A binder for this site on a methylated-DNA-[protein]-cysteine S-methyltransferase DNA-binding domain from Chloroflexota had to contend with two kinds of chemistry. Loops rich in aspartate and glutamate, which are costly to strip of water, lay beside helices bearing leucines and a tryptophan. The starting binder was a nanobody, numbered here sequentially along its chain, as is the target. All structures and outcomes came from prediction, and no binding was measured.

Target sequence: MPRTRLHPEFVAAVYTVVRAVPPGRVTTYGRVAALIPPPPSVDVRGYEQVKARWVGYAMADCPEDVPWQRVVNAAGRISPRPDEGPDLQRLLLLEEGVVFDKADRIDLARFGWEPDPGWHAANPGFLAPADGTDGQAVRDGRSR

Starting nanobody: EVQLVESGGGLVQAGGSLRLSCVASGIITDLLNMAWYRQPPGNERDWVATIHGSVTTYADSVKGRFTVSRDNAKNTLYLQMNSLEPEDTATYYCWDRARKIWGQGTLVTVSS

Each mutant was built on the best design so far, the working design, and compared with it.

The mutant R97→L was predicted to underperform the starting design. In the binder's CDR3, R97 had packed against target E84 and formed a salt bridge with it, despite the like charge of target R81 nearby. Leucine could not pair with the carboxylate, which may explain why no reliable binding mode emerged.

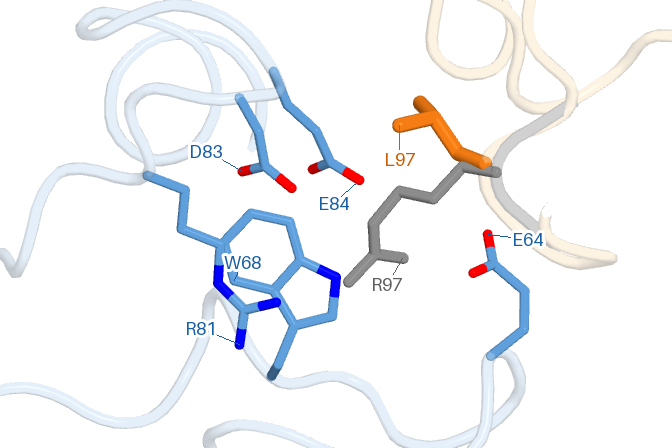
R97→L overlaid on the earlier pose near target R81, D83 and E84, with the old side chain gray, the new one orange and target residues blue. Each close-up shows one of several predicted models, with close polar atoms joined by dashes; the text counts only contacts that most of the models share.

The model suggested that R97→K enhanced recognition of the target. Lysine kept the packing and salt bridge with target E84 and still lay near R81, so the contacts did not explain its advantage. This mutant became the working design.

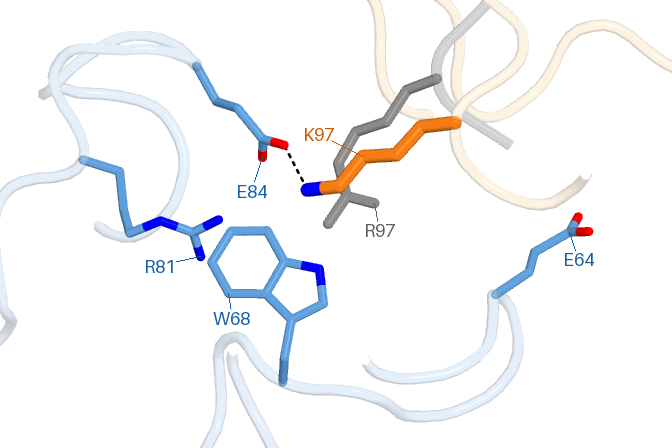
R97→K with target E64, W68, R81 and E84.

With T50→H + S54→K + T57→L + R99→Y, predicted binding deteriorated sharply. In CDR2, S54 had hydrogen-bonded to target E95, T57 had rested on D87 and L88, and T50 had grazed E84 and L88; R99 in CDR3 had no stable partner. Larger CDR2 residues may have crowded the interface, but the mutant could not be placed reliably.

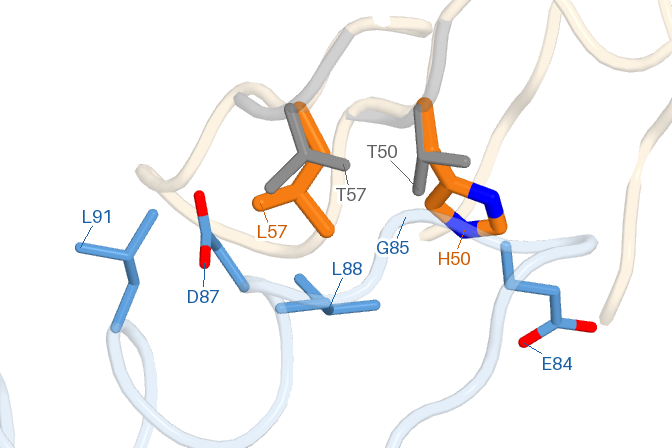
T57→L and T50→H overlaid on the earlier pose near target E84, D87, L88 and L91.

The calculations indicated that T50→K + V55→F + K97→V + K100→L strongly disfavored complex formation. The set removed the lysine paired with target E84 and enlarged the CDR2 valine lying on target L91 and L92. Either might have contributed, although no dependable complex was available to inspect.

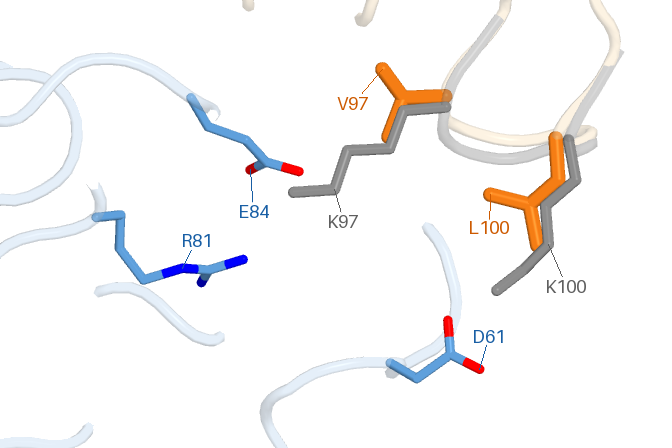
K97→V and K100→L overlaid on the earlier pose near target D61, R81 and E84.

Once D30→L + T56→F + A98→L + R99→S was introduced, the modelled interaction was severely undermined and its geometry became uncertain. Binder A98 had packed against target E64, T56 had only brushed L91, and the other two had lacked lasting contacts. These sparse interactions did not account for so large a loss.

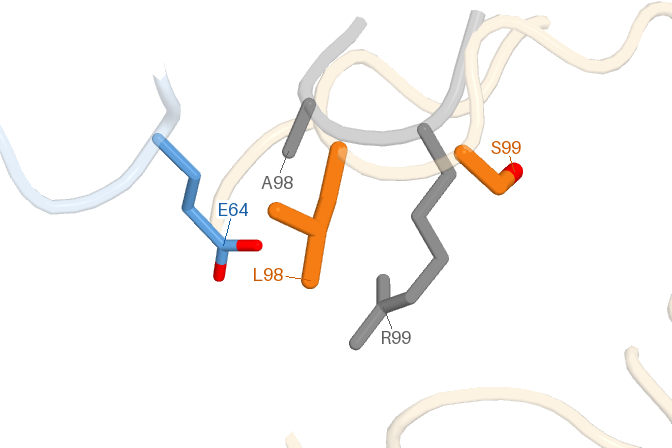
A98→L and R99→S overlaid on the earlier pose near target E64.

Under S54→F + V55→I + K97→L + R99→Y, the interface was expected to become much weaker, and no convincing arrangement was found. Hydrophobic side chains replaced both the hydroxyl bonded to target E95 and the amine paired with target E84, plausibly leaving those carboxylates poorly compensated.

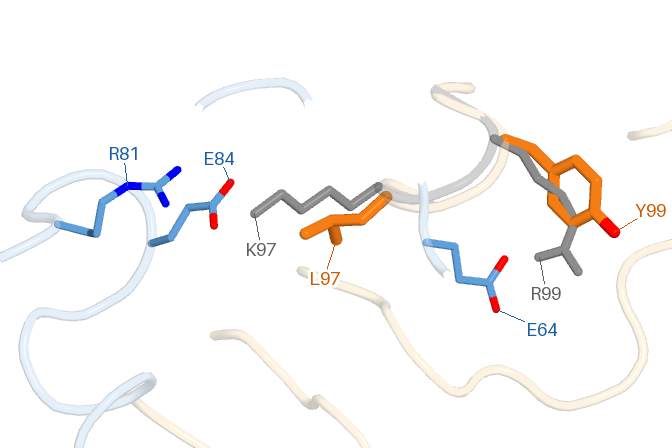
K97→L and R99→Y overlaid on the earlier pose near target E64, R81 and E84.

The mutant A98→F roughly matched the working design in the prediction. The ring extended this CDR3 contact from target E64 to P63, and the backbone of binder L32 gained a hydrogen bond to E64. Binder K63, however, lost its salt bridge with target D87, perhaps offsetting the gains. The substitution was not retained at this stage.

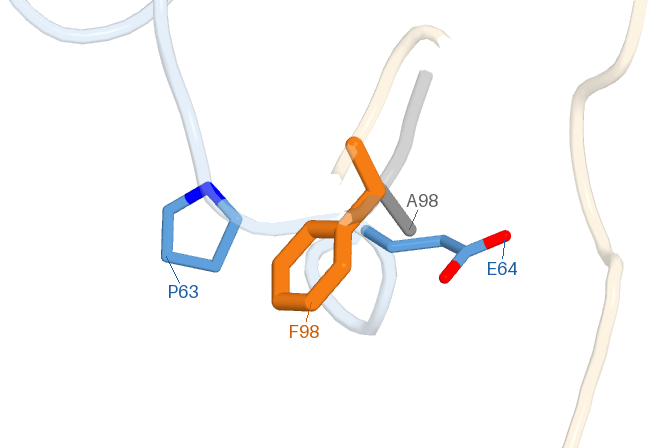
A98→F with target P63 and E64.

According to the model, G53→R + V55→I + T57→V + A98→S hindered recognition. Binder G53 had made no persistent contact, whereas V55 and T57 had lain along the target's leucine-bearing helix and A98 against E64. Without a trustworthy pose, the loss could not be traced to any one substitution.

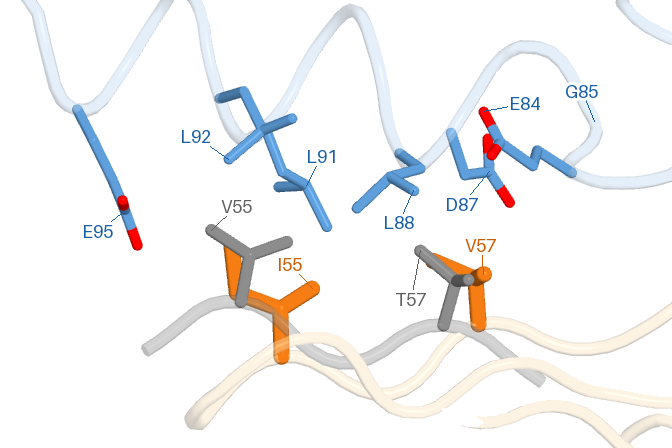
V55→I and T57→V with target D87, L88, L91 and L92.

With D30→K + H52→V + T56→S + K100→N, computed binding fell steeply and the binder had no well-defined placement. Of these positions, only H52 in CDR2 had been packed against the target, at L92. Valine may have been too short to preserve that contact, though its effect was not isolated.

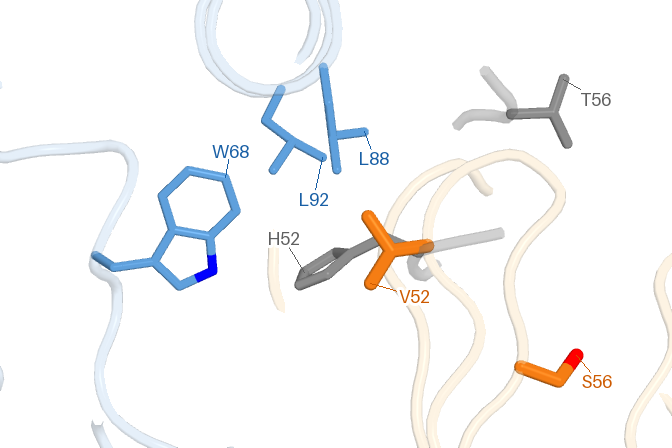
H52→V and T56→S with target W68, L88 and L92.

The calculations indicated that S54→G disfavored complex formation, leaving the binding mode unresolved. Glycine removed the hydroxyl that had bonded to target E95 and probably made CDR2 more flexible. As a lone substitution, it implied that the serine was useful.

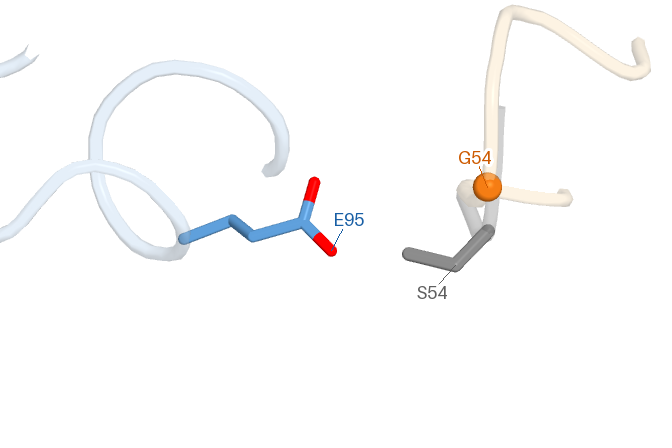
S54→G with target E95.

Once L32→N + N33→R + H52→Y + A98→F was made, the predicted interaction was greatly strengthened. In CDR1, where neither position had held a steady contact, N32 grazed target E64, while R33 packed on W68 and formed a salt bridge with E84, despite lying near R81. Y52 spread across target W68, L88 and L92, where histidine had reached only L92, and F98 lay against E64.

Elsewhere, binder W47 gained packing on target P86, and T50 met L88 and hydrogen-bonded to the E84 backbone. Binder T57 left L88, and K97 gave up its salt bridge with E84. The arginine and tyrosine seemed well suited to a carboxylate beside a hydrophobic patch, but credit belonged to the whole set, which became the working design.

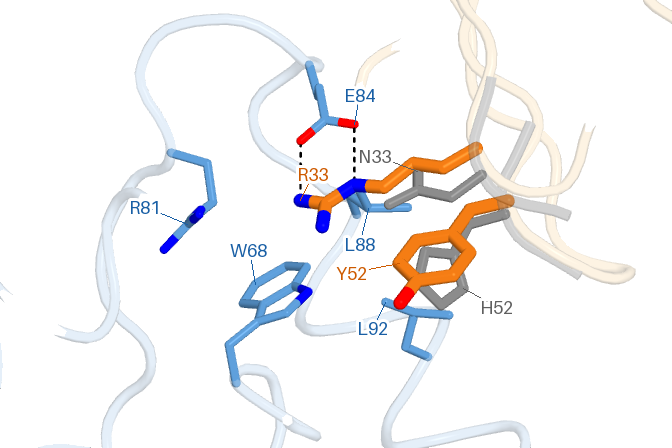
H52→Y and N33→R with target W68, R81, E84, L88 and L92.

Under K100→S, the interface was expected to become stronger. By then, K100 in CDR3 formed a salt bridge with target D61, whereas serine had no lasting partner. However, binder W95 gained packing on target D83, and F98 on P63, suggesting that the loop settled better without the lysine. The substitution was carried forward.

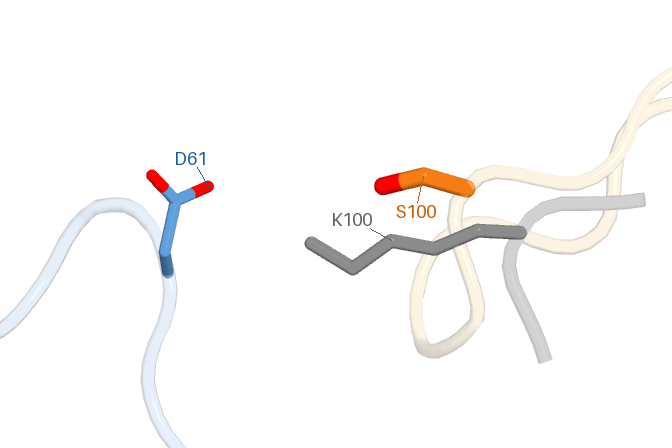
K100→S with target D61.

The mutant Y52→L was predicted to fall far short of the working design and yielded no credible complex. The binder's tyrosine had spanned target W68, L88 and L92. Leucine was hydrophobic too, so the patch appeared to need the breadth of a flat ring.

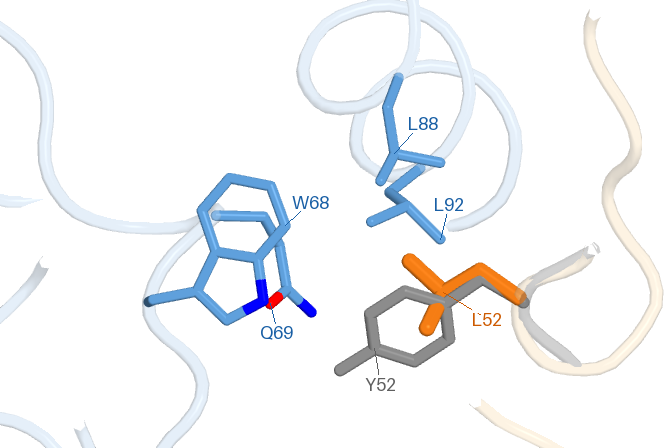
Y52→L overlaid on the earlier pose near target W68, Q69, L88 and L92.

The model suggested that K97→R left recognition essentially unchanged. Binder K97 now hydrogen-bonded to the backbone of target A60, paired with D83 and packed on E84. Arginine kept these contacts and added salt bridges with D61 and E84, but approached target R81, whose repulsion may have cancelled the benefit. Lysine was kept.

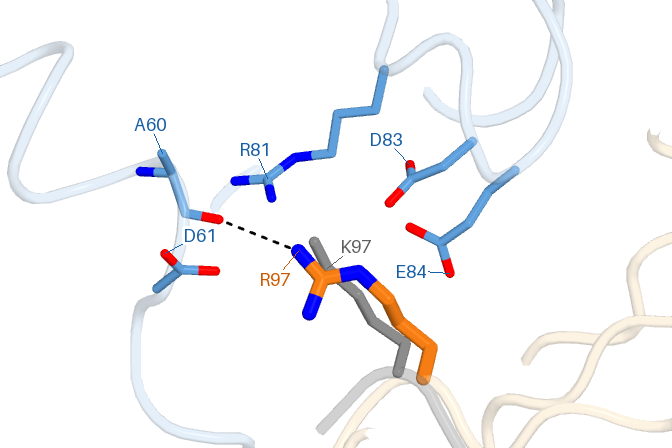
K97→R with target A60, D61, R81, D83 and E84.

With V55→L, predicted binding deteriorated markedly. Leucine retained valine's packing on target L91 and L92 and also reached E95, while binder S54 lost its hydrogen bond to that glutamate. The longer side chain seemed to have traded a polar partnership for a poorly matched nonpolar contact.

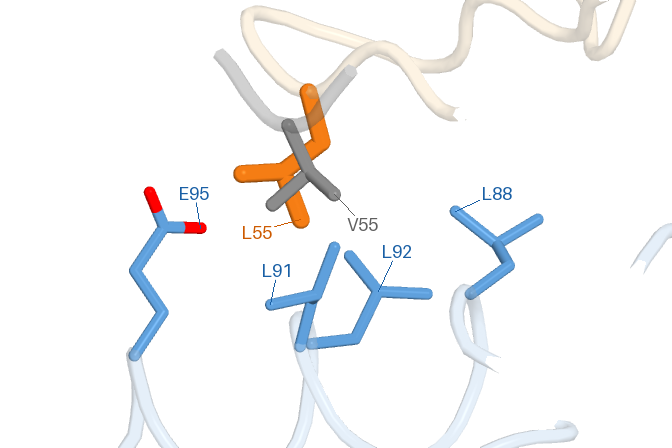
V55→L with target L88, L91, L92 and E95.

The calculations indicated that T50→Y + Y52→F + V55→R + T57→Y strongly disfavored complex formation. Binder F52 preserved the tyrosine's packing, but Y50 hydrogen-bonded to the backbone of target P86 instead of E84. R55 left target L91 and L92 for a salt bridge with E95, and Y57, previously a marginal contact, packed on L88 and L92 and bonded to E95.

The binder shifted, gaining contacts from N32 to target E64 and from W95 and K97 to E84. It lost the R33 salt bridge and W47 packing at E84, along with the Y37 hydrogen bond to the D83 backbone. The bulkier CDR2 had probably displaced the binder from these anchors.

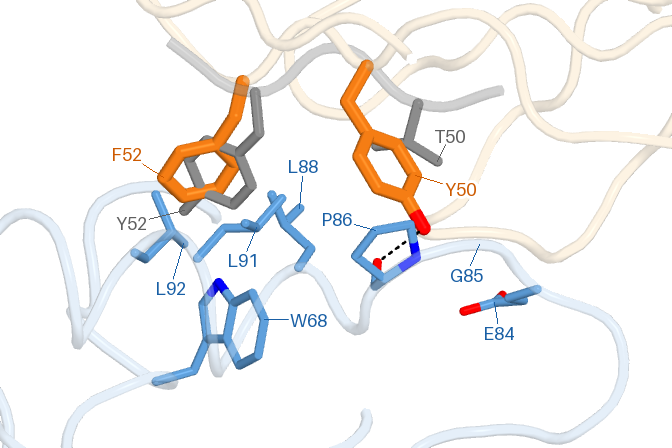
T50→Y and Y52→F with target W68, E84, P86, L88, L91 and L92.

The best design overall carried L32→N + N33→R + H52→Y + R97→K + A98→F + K100→S. Its interface was modelled with confidence, and it was predicted to bind far better than the starting nanobody.

Final nanobody: EVQLVESGGGLVQAGGSLRLSCVASGIITDLNRMAWYRQPPGNERDWVATIYGSVTTYADSVKGRFTVSRDNAKNTLYLQMNSLEPEDTATYYCWDKFRSIWGQGTLVTVSS

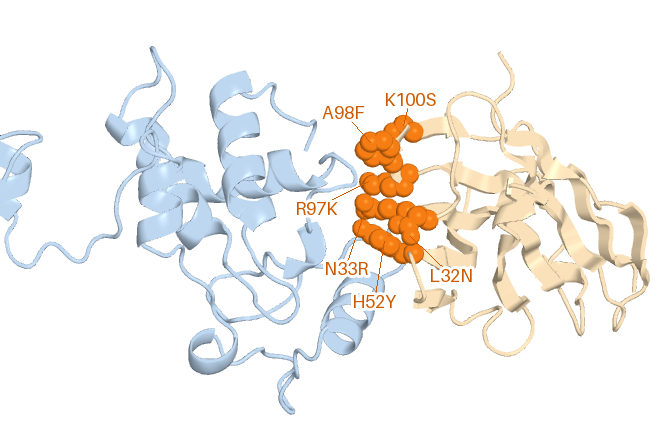
The final complex, with the target pale blue, the binder pale orange and side chains that differ from the start as orange spheres.

For the target's acidic loop, the predictions favored positive charges at binder positions 33 and 97, with arginine facing E84 and either lysine or arginine facing D83. Framework Y37 and W47, together with T50 and W95, held the same loop through packing and hydrogen bonds to its backbone. On the helices, the favored arrangement was an aromatic ring at binder position 52 across target W68, L88 and L92, a compact valine at 55 against L91 and L92, and serine at 54 bonded to E95. Phenylalanine at 98 covered target P63 and E64 but brought no clear gain alone, and serine was preferred to lysine at 100.

The predictions argued against aliphatic residues at binder positions 52 and 97, removal of the hydroxyl at 54, and added bulk at 55. Extra salt bridges were no guarantee of improvement, and contacts gained at the expense of existing anchors tended not to pay.